# Variants of a minibinder against a clostridial stage 0 sporulation protein A homolog

Target sequence: MRIALCSYSQKEKETALLMRLGKVDRFDNGVFCVYAMQRDGPYDAVVVMEDGARGMNFCMSIRGYSKDVPLLWISDQAEFEPQSRRMQADTFLVKPVTEYQLREAVSQLLQKTTRRNEPREEDE

Starting binder, 88 residues: NLLVTLEEAKELIKEAAELVEEAEKLVDAMKLGDEYLILLIDALFALDMFDVKALPKKERKEVDKVYDHASKVYAKADRKKRAAEAQQ

Here is the predicted structure of the unmutated complex.
């Protein structure tokens, strides 16, 4: 499982937490995240942990490249929830977000990727 | 590396700031349709044309101010929309 963690800041604690779920690549620019997907294939989840209009810009970069990569946006401003729908974020969370909430939200995104990339679990 | 020259980045920052100001005028006038959103989105695209961390400190602070202003305009518009809906 490959996870992109997008934030302007270091996010060392959040990186360590998410490494329990998969390989974590850190990006402080949405363009670099897109380059990584072009070069190495899609992420199983992209987490944008950035407030306000900066977070919006990360989401715009990601959605300019991939309409369906699982996307979590964590912002300090609930007023961006309509923009999260415009960006087709799979999940939008408003700070404060606990370590448990972060882990659970990312786990759910990874499950969506697994279901999209595997044969359906249908009884024959 | 920068996707554009430093002088081009300065121009883009100025353009983004002007777009946010124009969007705010629409929001203050209660014009809460798509036009202010398009202006804000265009401002964000302009700021995405370069690597902010590659800029000198002065220009990075100016970018911060434009993002902060844009964030406030988004929030103001949402509050005005919610207030209008509460009045029916």
């Amino acid at each position: 499982m490959r996870i992109a963690l997008c934030s302007y800041s270091q996010k060392e604690k959040e990186t360590a937490l998410l490494m329990r779920l998969g390989k974590v690549d850190r990006f402080d620019n949405g363009v670099f995240c897109v380059y990584a997907m072009q070069r190495d294939g899609p992420y199983d989840a992209v987490v944008v942990m950035e407030d306000g209009a900066r977070g919006m810009n990360f989401c715009m970069s990601i959605r300019g490249y991939s309409k369906d990569v699982p996307l979590l946006w964590i912002s300090d401003q609930a007023e961006f929830e309509p923009q999260s729908r415009r960006m087709q974020a799979d999940t939008f969370l408003v700070k404060p977000v606990t370590e448990y909430q972060l882990r659970e939200a990312v786990s759910q995104l990874l499950q969506k990727t697994t279901r999209r990339n595997e044969p359906r679990e249908e009884d024959e | 590396n920068l996707l554009v020259t430093l002088e081009e980045a300065k121009e883009l920052i100025k353009e983004a700031a002007e777009l946010v100001e124009e969007a705010e005028k629409l929001v203050d006038a209660m014009k809460l349709g798509d036009e202010y959103l398009i202006l804000l989105i265009d401002a964000l695209f302009a700021l995405d044309m370069f690597d902010v961390k590659a800029l000198p400190k002065k220009e990075r602070k100016e970018v911060d101010k434009v993002y902060d202003h844009a964030s406030k305009v988004y929030a103001k518009a949402d509050r005005k929309k919610r207030a209008a809906e509460a009045q029916q």

The site on this sporulation protein homolog is mostly helical. Binder helix 2 lies against target Met56, Asn57, Met60 and Ser61. Helix 3 runs from target Ala53 and Arg54 to Glu79, Phe80 and Gln83, and the intervening loop reaches target Tyr8 and Asp28.

All structures and binding effects here are computed, not measured. Each trial edits the parent sequence, meaning the best binder so far.

## Trial 1

Modelled with the target, the variant with glutamine in place of Tyr67 seems a far weaker binder. The tyrosine rests against target Ala53 and Arg54 and hydrogen-bonds to Asn57. Glutamine yields no reliable pose, suggesting that an amide cannot replace the ring.

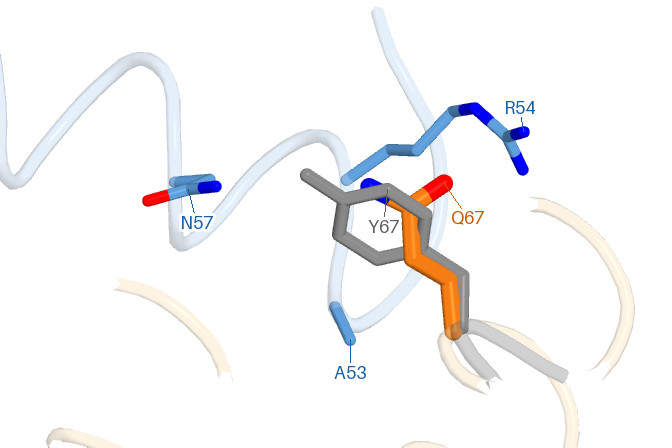
Glutamine (orange) in place of Tyr67 (gray), overlaid on the parent pose, with target Ala53, Arg54 and Asn57 (blue). The close-ups each come from a single predicted structure, whose polar contacts are dashed; the text goes by what most predictions agree on, which may be fewer bonds.

## Trial 2

With asparagine in place of Asp48, predicted binding is far better. Asparagine keeps the hydrogen bond to target Ser61 and adds contact with Asn57, while binder Leu2 gains target Val31 and Phe32. A neutral amide may be easier to bury here than a carboxylate. The edit is carried forward.

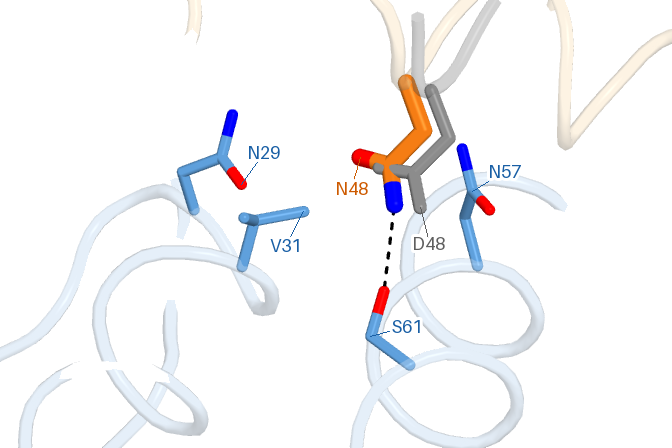
Asparagine in place of Asp48, with target Asn29, Val31, Asn57 and Ser61.

## Trial 3

Built into the parent sequence, leucine in place of Asp68 greatly loosens modelled binding. The aspartate forms a salt bridge with target Arg54. Leucine cannot, which may explain why this variant has no dependable placement.

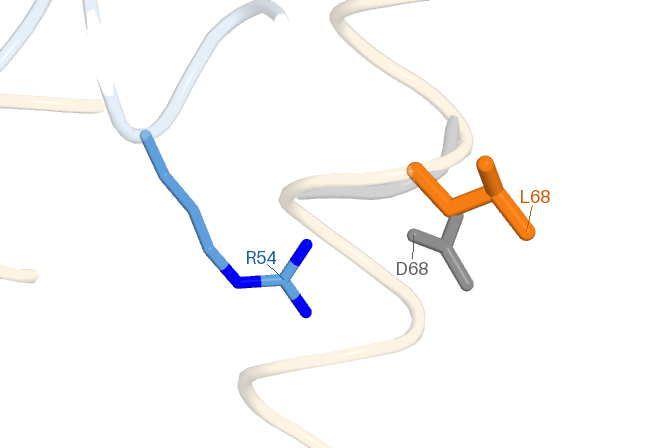
Leucine in place of Asp68, overlaid on the parent pose, with target Arg54.

## Trial 4

One would expect the variant with leucine in place of Ala70 to bind far more weakly. Alanine only grazes target Ala53, whereas leucine presses against it. Other contacts shift, and binder Leu44 loses its backbone hydrogen bond to target Asn57. Despite some gains elsewhere, the added bulk may unsettle the helices.

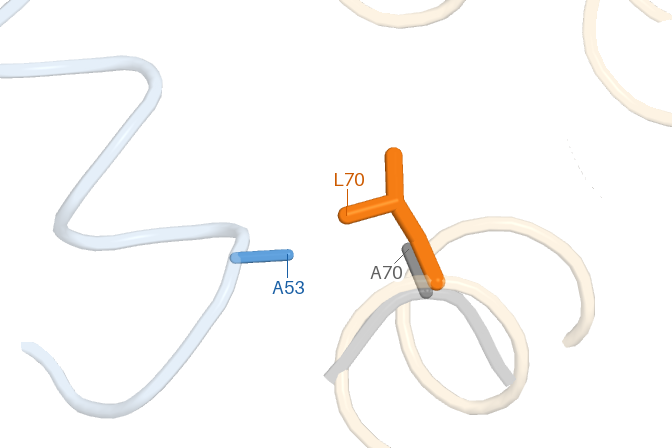
Leucine in place of Ala70, with target Ala53.

## Trial 5

In the model, glutamine in place of Tyr74 makes a much weaker binder. The tyrosine lies against target Phe80 and Gln83, while the variant cannot be placed with confidence. This patch seems to need a broad, nonpolar ring face.

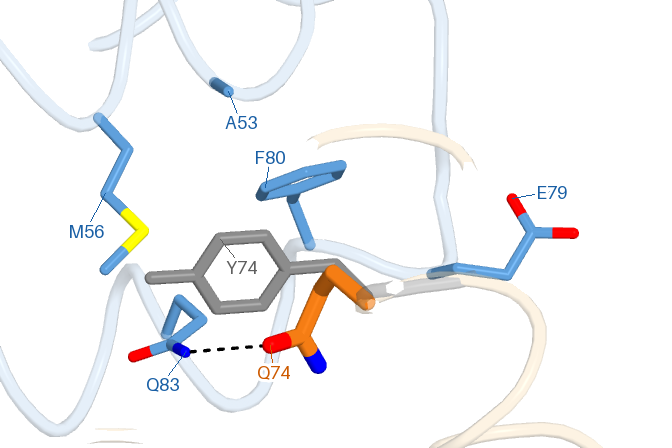
Glutamine in place of Tyr74, with target Ala53, Met56, Glu79, Phe80 and Gln83.

## Trial 6

With aspartate in place of binder Arg79, binding is predicted to be far poorer. The arginine only brushes target Glu79, yet the variant has no reliable pose. Lost contact explains little, but repulsion between the two acids is plausible.

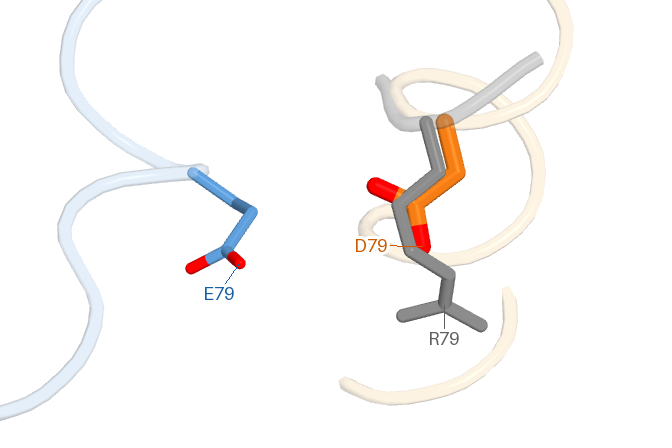
Aspartate in place of binder Arg79, with target Glu79.

## Trial 7

Introducing threonine in place of Tyr67 sharply loosens computed binding. No convincing complex emerges. Threonine retains a hydroxyl but is probably too short to reach target Asn57 or cover Ala53 and Arg54 as tyrosine does.

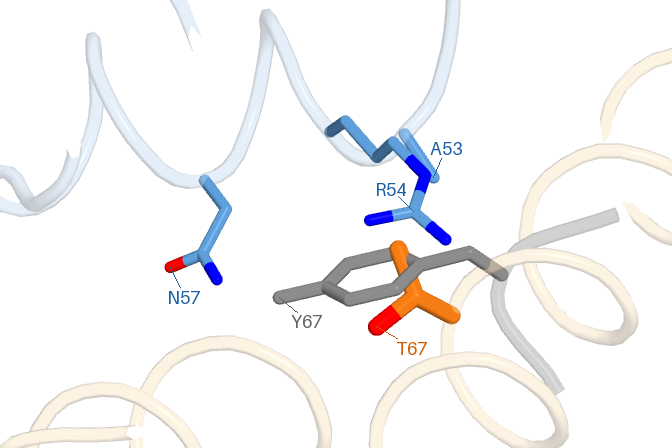
Threonine in place of Tyr67, with target Ala53, Arg54 and Asn57.

## Trial 8

The variant with arginine in place of Leu47 is expected to bind far more weakly. Leucine has only marginal contact with target Asn57, and arginine leaves the pose uncertain. The contacts do not explain the loss, though a long, charged side chain may fit poorly here.

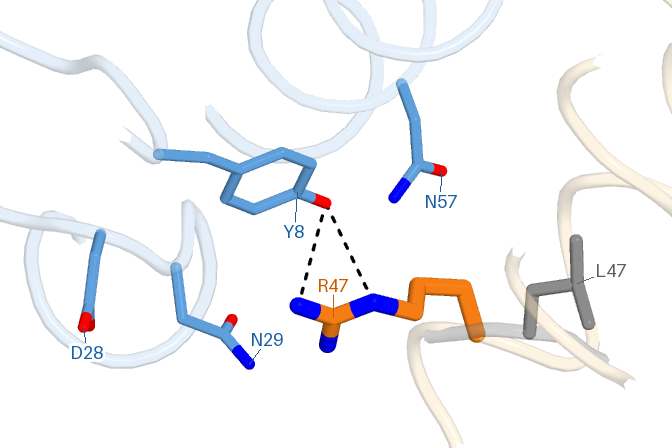
Arginine in place of Leu47, with target Tyr8, Asp28, Asn29 and Asn57.

## Trial 9

Modelled in the complex, glutamate in place of binder Lys57 seems to make little difference. Neither side chain touches the target consistently, which probably explains the tolerance, although binder Asn48 loses its packing against target Asn57. The parent sequence keeps lysine.

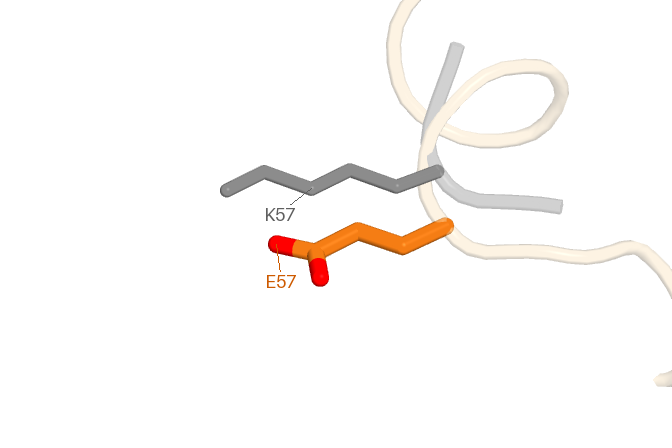
Glutamate in place of binder Lys57, with no target residue near enough to draw.

## Trial 10

With isoleucine in place of Leu44, predicted binding is far poorer. Leucine contacts target Met56 and Met60, and its backbone hydrogen-bonds to Asn57. Isoleucine touches Asn57 and Met60 but loses Met56 and that bond. Both are hydrophobic, so branching next to the backbone is the likely problem.

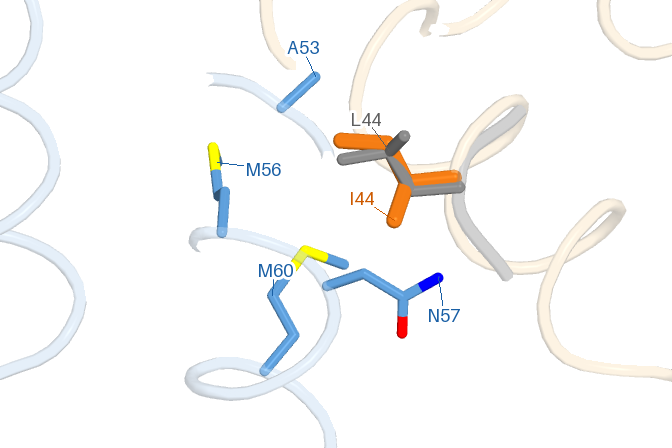
Isoleucine in place of Leu44, with target Ala53, Met56, Asn57 and Met60.

## Trial 11

Built into the parent sequence, phenylalanine in place of Tyr74 tightens modelled binding. The ring keeps target Phe80 and Gln83 and adds Ala53 and Met56. Elsewhere, binder Leu37 gains target Arg86, while packing against target Tyr8 is lost. Together with the glutamine result, this suggests that the patch favors a ring without a polar tip. The edit is carried forward.

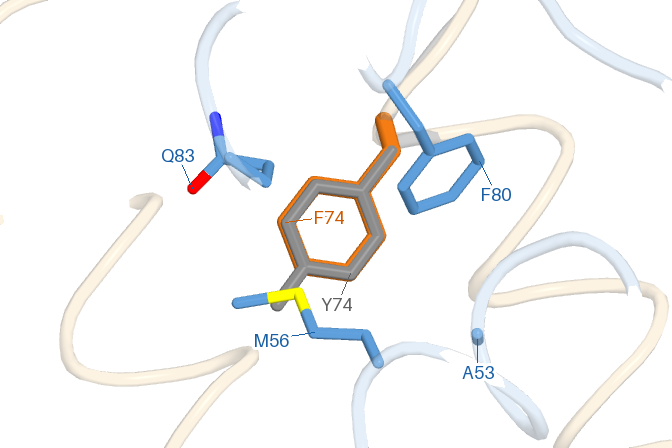
Phenylalanine in place of Tyr74, with target Ala53, Met56, Phe80 and Gln83.

## Trial 12

One would expect histidine in place of Leu44 to weaken binding greatly. Leucine nestles among target Met56, Asn57 and Met60, whereas histidine gives no trustworthy pose. A flat, polar ring probably suits the methionines poorly.

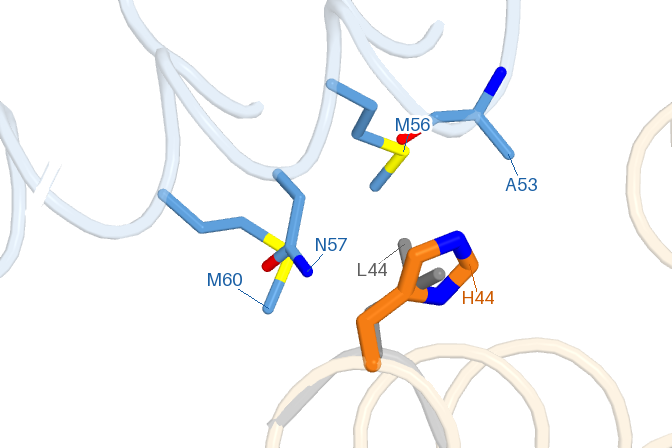
Histidine in place of Leu44, overlaid on the parent pose, with target Ala53, Met56, Asn57 and Met60.

## Trial 13

The modelled variant with arginine in place of Leu44 appears a far weaker binder. Leucine's fit against target Met56 and Met60 gives way to an uncertain complex, plausibly because burying a charge against these nonpolar side chains is costly.

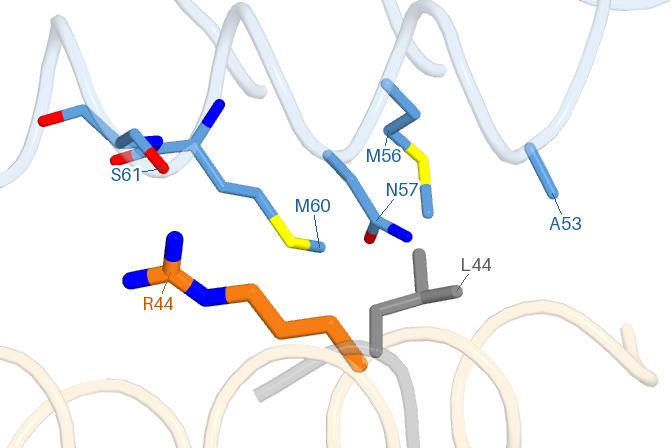
Arginine in place of Leu44, with target Ala53, Met56, Asn57, Met60 and Ser61.

## Trial 14

With threonine in place of Asp51, binding is predicted to be poorer. This loop aspartate leans on target Phe32, while threonine only skims Phe32 and Asn29. The looser contact may account for the decline.

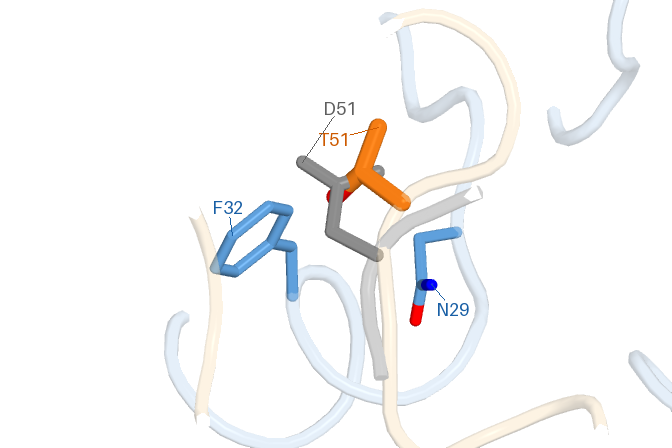
Threonine in place of Asp51, with target Asn29 and Phe32.

## Trial 15

Introducing aspartate in place of Tyr67 greatly loosens computed binding. No dependable pose remains, even though an acid could in principle pair with target Arg54. As with glutamine and threonine, the likely cause is losing the tyrosine's reach across target Ala53, Arg54 and Asn57.

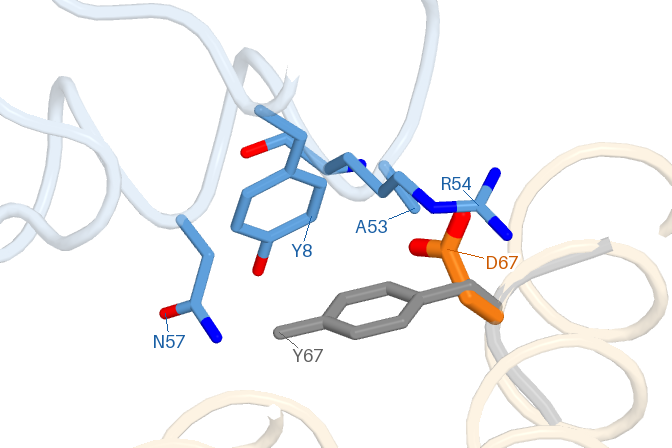
Aspartate in place of Tyr67, overlaid on the parent pose, with target Tyr8, Ala53, Arg54 and Asn57.

## Trial 16

The variant with threonine in place of Asp78 is expected to bind more tightly. Aspartate sits against target Glu79, another acid. Threonine keeps that contact, hydrogen-bonds to the Glu79 backbone and reaches target Pro82. Binder Leu44 also gains target Ala53, and the loop regains its packing against target Tyr8. Relieved repulsion and a closer fit may both contribute. The edit is carried forward.

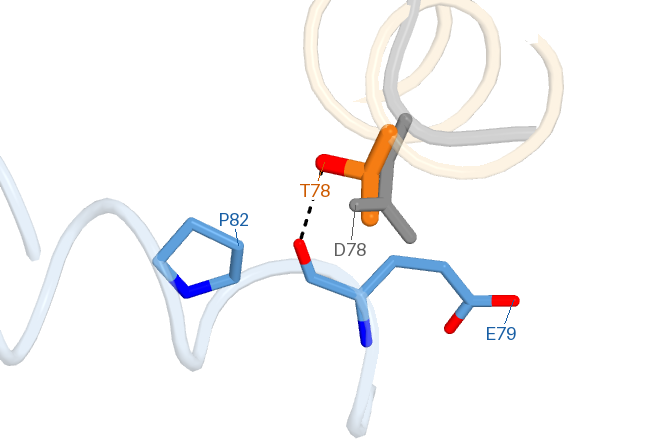
Threonine in place of Asp78, with target Glu79 and Pro82.

## Trial 17

In the model, the variant with glutamate in place of Phe45 binds about as well as the parent sequence. Phenylalanine rests on target Met60, while glutamate scarcely reaches Met60 or Asn57, so this ring appears dispensable. The edit is not kept.

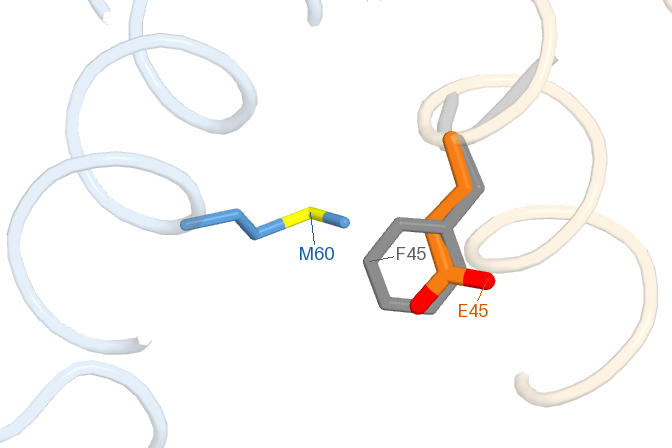
Glutamate in place of Phe45, with target Met60.

## The resulting design

The best design carries Asn48, Phe74 and Thr78, and its predicted binding is far better than that of the starting binder.

Final sequence: NLLVTLEEAKELIKEAAELVEEAEKLVDAMKLGDEYLILLIDALFALNMFDVKALPKKERKEVDKVYDHASKVFAKATRKKRAAEAQQ

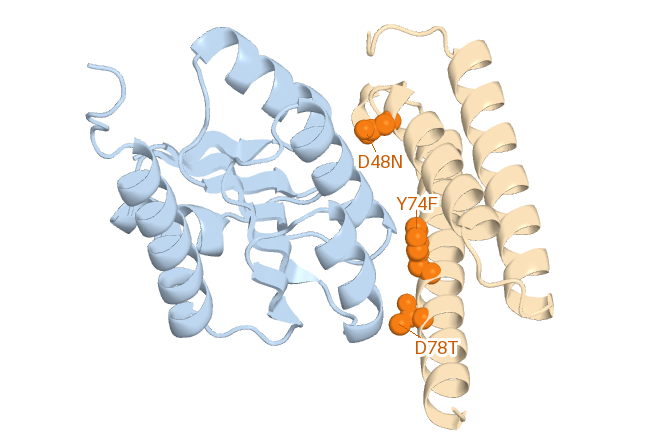
The final complex, with the target pale blue, the binder pale orange and the changed side chains as orange spheres.

## What this target wants from a binder

On binder helix 2, the predictions favor leucine at 44 against target Met56 and Met60, and a neutral amide at 48 beside target Ser61. On helix 3, they favor tyrosine at 67 across target Ala53, Arg54 and Asn57, an acid at 68 for target Arg54, and a small residue at 70. Further along, they prefer a nonpolar ring at 74 against target Phe80 and a neutral hydrogen-bond donor at 78 for the backbone of target Glu79. In the loop, aspartate at 51 fares better than threonine.

The predictions disfavor acids at binder positions 78 and 79 near target Glu79, beta-branched or polar residues at 44, arginine at 47, extra bulk at 70, and loss of the ring at 67 or 74. Binder positions 45 and 57 each accept glutamate with little predicted effect.